User: What surface of the target does this binder cover? The target is an MmcQ/YjbR family DNA-binding protein from Paenibacillus, possibly just one domain, and the binder is a nanobody.

Target: MANHYDVYYKDNEFMNRIREIGLSFPGAEEKPDELGHITFKVKDKTFVRVGEREGVYSASLRTSKETQSFVLSDQSAPYYRTPYVGQHGWISVASDADIDWEHVKQLAEEAYLRTAPKKKKA

Starting nanobody: QVQLQESGGGLVQAGGSLRLSCAASGNTSGIFLVGWYRQAPGKEREFVAGIRNNTRIGYADSVKGRFTISRDNAKNTVYLQMNSLKPEDTAVYYCAVTILDRGESLSADDYWGQGTQVTVSS

In silico complex, binder last:
């Protein structure tokens, strides 16, 4: 139970790319959760969550219902509605798909901006 | 603040056409996603068409080939050309935008118009 996280630290292109993206934002931190996932958080709120099952990794991104609907309208792209929390606008991509990492980065940036504490310009 | 004003709705016979307009005013810099959504009585609001990051266009399956989204950046206006209308297209149509602020504000905000009624008779 406690050692499931080892799969996230093996040499892994998917994890290397998602870590590079998730940690690129101001104040973003990587933290394990209680359910066997790796999360990327800002001010203790998750904007990206990563899971692994039987060698397939997935990244889930906290966007909006509107962004989710738009992204899923392109059925040629590898995104899908996140199980269990997809009704809240989360979308996912899996490591066994052909991933456009620039597009994932754009979605992660939106997720970060929606999650980060809002500040007014001084 | 962004204000959105839809126009062009009305009553039309099945097989007919309508063109909806969505005029945006206020601080329109940072518009990242602009789209049309619709809600029929007793149903959830659903995505119809959108333009993301000024380059990606998407359509719901139910309207592909019949509806075309376009925009005129000089007028800050987005259009929805609706051809071959069916009674199932009867709904209130809403324009909505997502604005991203990557600067000091670090925010993602959504703005909605008030809607315009489209009624397609048999």
């Amino acid at each position: 139970m406690a050692n499931h996280y080892d799969v996230y630290y093996k040499d892994n292109e998917f994890m290397n790319r998602i870590r590079e993206i998730g940690l690129s934002f101001p104040g973003a931190e990587e933290k394990p959760d209680e359910l066997g996932h790796i999360t990327f958080k800002v001010k203790d709120k998750t904007f990206v969550r990563v899971g692994e099952r039987e060698g397939v990794y997935s990244a889930s991104l906290r966007t909006s219902k509107e962004t989710q609907s738009f992204v899923l309208s392109d059925q040629s792209a590898p995104y899908y509605r996140t199980p269990y929390v997809g009704q809240h606008g989360w979308i996912s991509v899996a490591s066994d798909a052909d991933i456009d990492w620039e597009h994932v980065k754009q979605l992660a940036e939106e997720a970060y901006l929606r999650t980060a504490p809002k500040k007014k310009k001084a | 603040q962004v204000q959105l004003q839809e126009s062009g709705g009305g009553l039309v016979q099945a097989g007919g056409s309508l063109r909806l307009s969505c005029a945006a005013s206020g601080n329109t810099s940072g518009i990242f996603l602009v789209g049309w959504y619709r809600q029929a009585p007793g149903k959830e609001r659903e995505f119809v068409a959108g333009i993301r990051n000024n380059t990606r266009i998407g359509y719901a399956d139910s309207v592909k080939g019949r509806f075309t989204i376009s925009r005129d950046n000089a007028k800050n206006t987005v259009y929805l050309q609706m051809n071959s209308l069916k009674p199932e297209d009867t709904a209130v149509y809403y324009c909505a935008v997502t604005i991203l602020d990557r600067g000091e504000s670090l925010s993602a905000d959504d703005y909605w118009g008030q809607g315009t009624q489209v009624t397609v008779s048999s």

Model: It covers two helical stretches, around the target's E66 to S73 and H103 to R114, plus neighboring loops. The nanobody's CDR1, CDR2 and framework gather around target F70, while CDR3 reaches target L113 and K118. Numbering is sequential along each chain, without an antibody scheme. All structures and binding effects here come from prediction, and none from laboratory measurement.

User: Should I expect the mutations G50N, G58N and D101N to boost binding?

Model: No, expect a large predicted decline. Both CDR2 glycines originally graze target F70, and D101 in CDR3 grazes target L113. The variant has no reliable pose, so its contacts cannot be read. One of the new side chains may lack room.

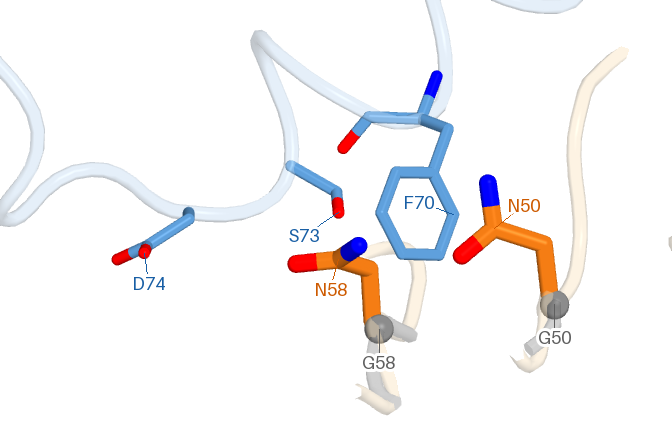
G58N and G50N are laid onto the earlier pose near target F70, S73 and D74, with old side chains gray, new ones orange and target residues blue. These views use one predicted model apiece and draw its polar contacts as dashes; a bond that most other predictions lack is treated as absent in the text.

User: Where does a variant with G50K and S105A land relative to the running best?

Model: Far below it in the predictions, again without a dependable pose. S105 in CDR3 originally just brushes target P117 to K119. Both trials put a side chain at position 50, which suggests that space is tight there.

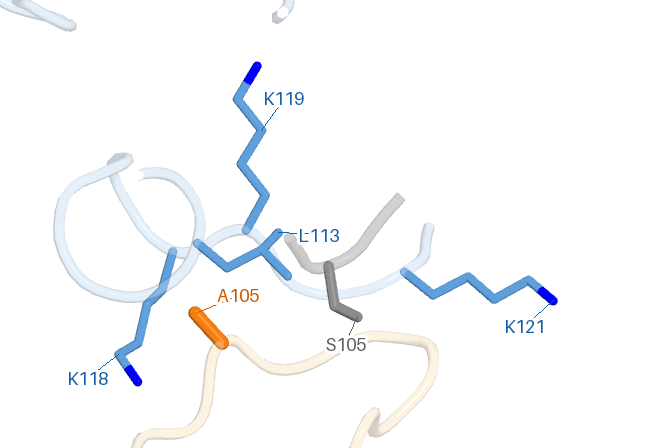
S105A is laid onto the earlier pose near target L113, K118 and K119.

User: True or false: with only G58N and D101N, predicted binding weakens.

Model: False; it improves, making this the running best. N58 packs against target F70 and hydrogen-bonds to its backbone, which a glycine side chain cannot do. N101 still only grazes target L113, so N58 is the likelier contributor. This variant differs from the first trial only at position 50, implicating G50N in that loss.

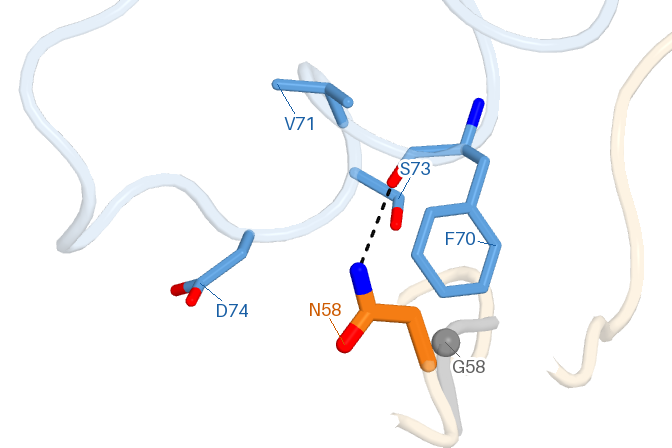
G58N is shown with target F70, V71, S73 and D74.

User: Is adding N53G, L106G and D110P predicted to be an improvement?

Model: No, a large step backward. Position 53 in CDR2 loses its faint contact with target Q106. In CDR3, glycine gives up L106's packing against target Y112, L113 and A116, and proline loses D110's salt bridge to target R114. Lost hydrophobic cover and altered loop flexibility could both matter.

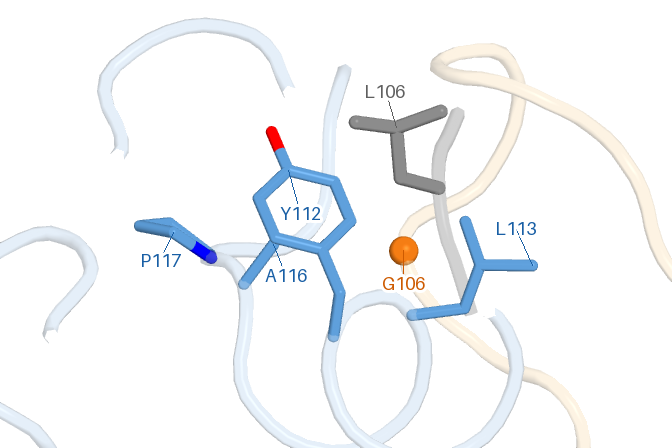
L106G is shown with target Y112, L113, A116 and P117.

User: Will the target be bound less tightly after R52L, T98V and N101D?

Model: No, more tightly by prediction, and this becomes the running best. L52 in CDR2 keeps arginine's packing on target F70, though it loses a hydrogen bond to target Q106 and a salt bridge to target E110. The binder's F32 now packs against those two residues, perhaps using the vacated room. V98 in CDR3 makes only light contacts, and D101 still grazes target L113. No single mutation can take the credit.

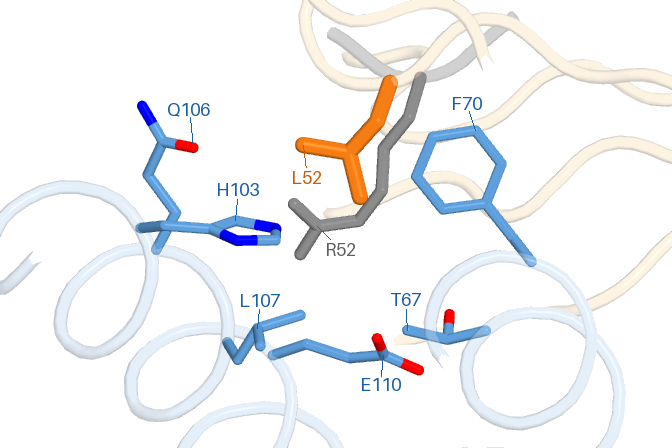
R52L is shown with target F70, Q106, L107 and E110.

User: Should I expect a boost from L33Q, A108L and D110W?

Model: No, the predicted decline is large, and the pose shifts. Q33 in CDR1 keeps target F70 but loses E66 and T67. L108 in CDR3 leaves target L113 and R114 for E110, while W110 rests against target E66 without the old salt bridge. The added bulk may displace the binder.

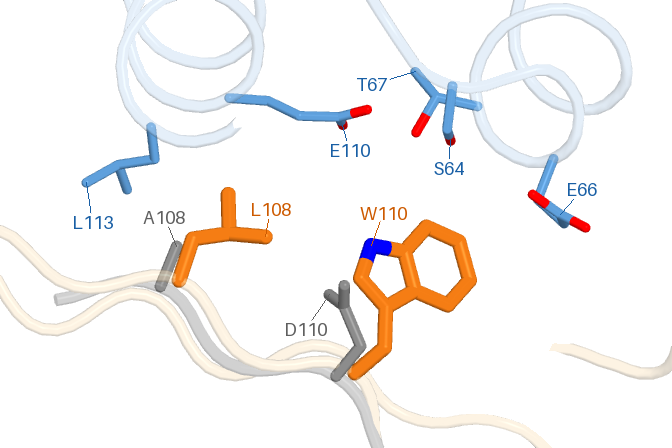
D110W and A108L are shown near target E66, E110 and L113, with the old binder laid onto the new pose.

User: Where do E104S, S107H and A108I leave the design?

Model: Below the running best, as modelled. Among these CDR3 mutations, S104 loses a faint contact with target K119, H107 keeps target K118, and I108 adds target E110 to alanine's contacts. Yet the binder's L33 loses target E66 and T67, as happened to position 33 in the previous trial. A larger residue at 108 may disturb the fit elsewhere.

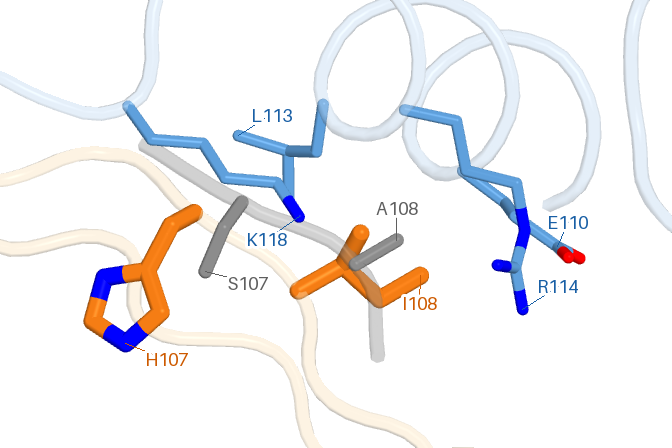
A108I and S107H are shown with target E110, L113, R114 and K118.

User: True or false: with F32S, R56H and L100S, the binder no longer holds the target as well.

Model: True, it is predicted to bind far less well. S32 loses phenylalanine's packing on target Q106 and E110. H56 in CDR2 keeps target H103 but loses F70 and a salt bridge to target D100. The binder's S100 merely brushes target L113, where leucine packed. Shrinking all three probably leaves too much surface uncovered.

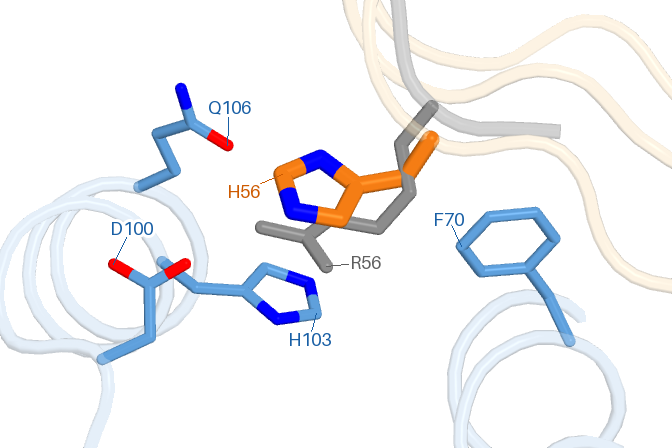
R56H is shown with target F70, D100 and H103.

User: Do Y59K, R102S and S105R make a predicted improvement?

Model: No, the result is roughly equal, so the running best stays. Position 59 in CDR2 grazes target S73 either way. In CDR3, S102 trades a salt bridge with target E109 for packing on L113, and R105 gains a backbone-to-backbone hydrogen bond with target K119. Either the salt bridge is dispensable or the new contacts offset its loss.

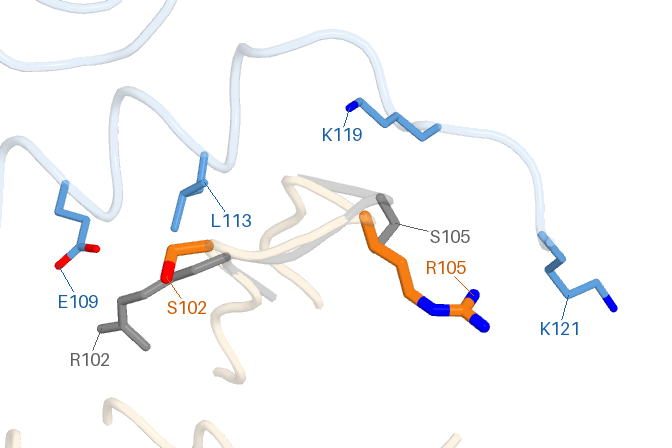
S105R and R102S are shown with target E109, L113 and K119.

User: Will binding be looser after N53Q and D101N?

Model: No, it is predicted to be about equally tight, and neither mutation is kept. The longer Q53 packs against target Q106 where asparagine made a hydrogen bond, apparently an even trade. Position 101 stays marginal beside target L113.

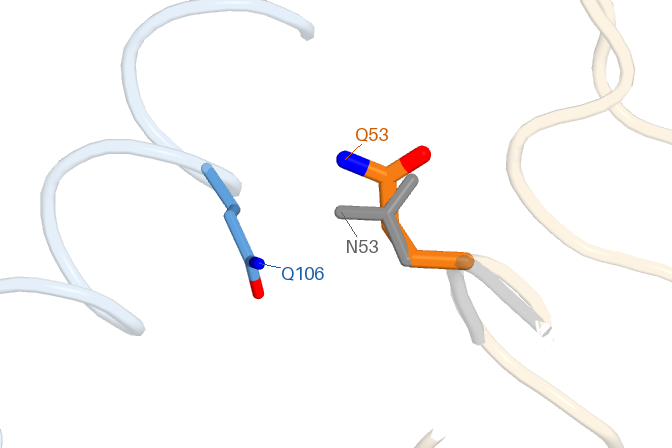
N53Q is shown with target Q106.

User: Should I expect Y59S and V98Y to strengthen binding?

Model: No, expect a decline in predicted binding. S59 still grazes target S73. Y98 packs against target S64 and E110, which valine only brushed, but the binder's L33 loses target T67 and its Y37 loses a hydrogen bond to the E66 backbone. The ring may crowd its neighbors.

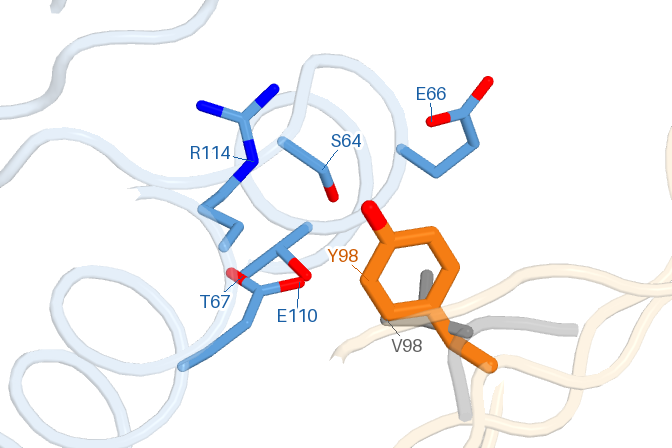
V98Y is shown with target S64, E66, T67 and E110.

User: Where does a variant with R56W, D101N and D110Q land?

Model: Above the running best in the predictions, so it takes over. W56 gives up the salt bridge to target D100 but spreads from target F70 and H103 onto V71, Y79 and L107, a largely hydrophobic patch suited to a broad ring. Q110 loses the salt bridge to target R114 but removes a negative charge beside target E66. N101 changes little. Tryptophan looks important, though it is not isolated.

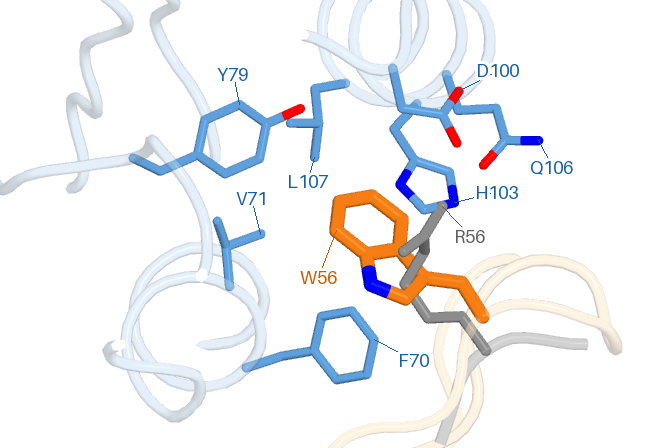
R56W is shown with target F70, V71, Y79, H103 and L107.

User: True or false: W56N, N58Y and Q110N weaken predicted binding.

Model: True, by a wide margin. N56 abandons that patch and only brushes target F70. Y58 reaches target V71, D74 and H103 but loses the hydrogen bond to the F70 backbone. N110 hydrogen-bonds to target E66 and R114. These gains apparently cannot replace what is lost.

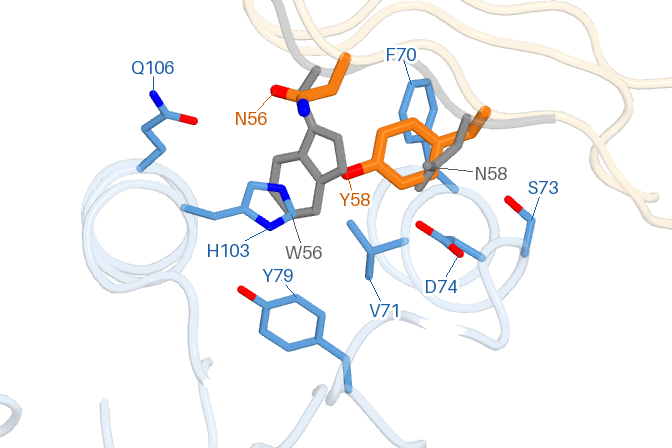
N58Y and W56N are shown with target F70, V71, D74, Y79 and H103.

User: Would restoring L52R, W56R and N101D be a predicted improvement?

Model: No, a big step backward. Both arginines hydrogen-bond to target H103, R52 also bonds to target Q106, and R56 regains target D100, but the packing on target V71, Y79 and L107 disappears. D101 remains marginal. Since Q110 is still present, the result suggests that the hydrophobic CDR2 pair matters more than these polar bonds.

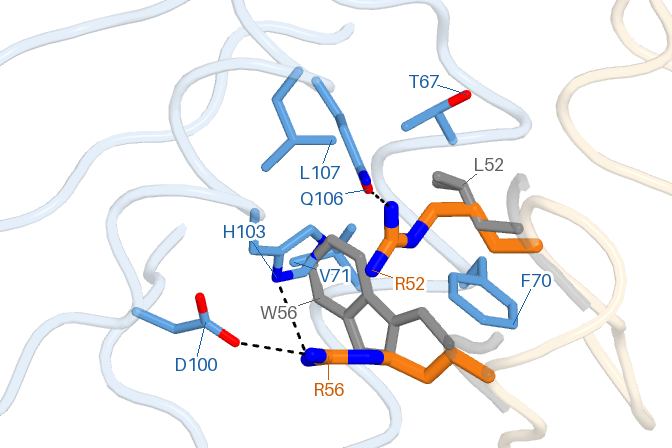
W56R and L52R are shown with target F70, D100, H103 and Q106.

User: Will the target be held less tightly after L52A, N58H and L106R?

Model: Yes, less tightly as computed. A52 keeps target F70 but loses Q106, and H58 reaches target D74 but loses the F70 backbone bond. R106 hydrogen-bonds to target Y112 and the K118 backbone, yet puts a positive charge near that lysine. Any of the three could contribute.

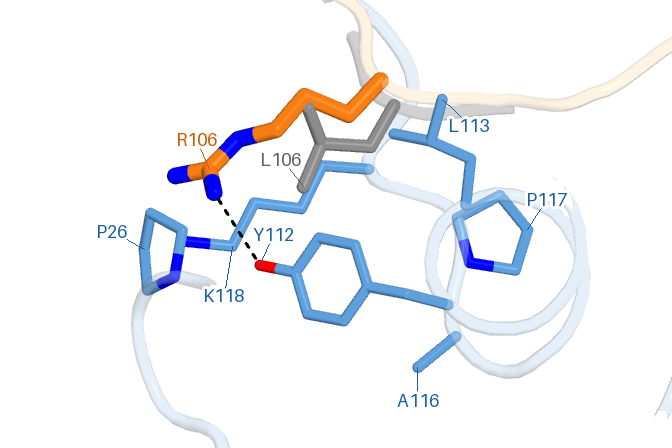
L106R is shown with target Y112, L113 and K118.

User: Which design is best overall?

Model: The one from the R56W, D101N and D110Q trial, which also carries G58N, R52L and T98V. It is predicted to be far better than the start, with a confidently modelled interface.

Final nanobody: QVQLQESGGGLVQAGGSLRLSCAASGNTSGIFLVGWYRQAPGKEREFVAGILNNTWINYADSVKGRFTISRDNAKNTVYLQMNSLKPEDTAVYYCAVVILNRGESLSADQYWGQGTQVTVSS

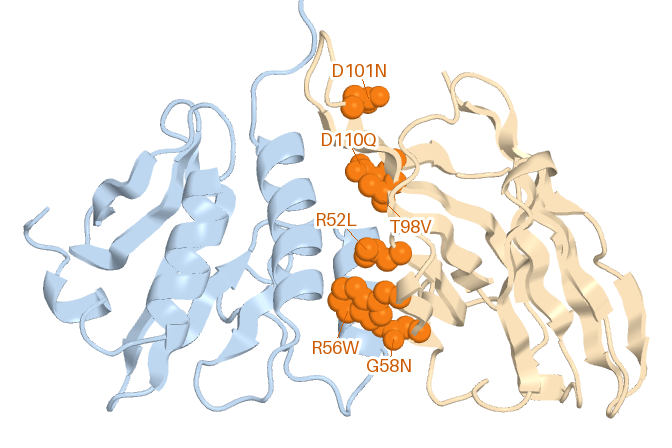
The whole final complex shows the target in pale blue, the binder in pale orange and the changed side chains as orange spheres.

User: What does this target want from a binder?

Model: The predictions favor hydrophobic cover around target F70, supplied by the binder's L33, F47, L52 and W56, with the tryptophan extending onto V71, Y79 and L107. They favor a small amide at binder position 58 to bond with the F70 backbone. On the other helix, the binder's F32 covers target Q106 and E110, while its L100, L106 and A108 surround target L113. Target E66 meets the binder's Y37, W112 and neutral Q110.

Positions 53, 59, 101, 102 and 105 appear more tolerant. The predictions argue for keeping G50 and against bulk at 98 or 108, shrinking the main hydrophobic side chains, or trading them for arginines to gain polar bonds. Most of these preferences are inferred from mutations made in groups.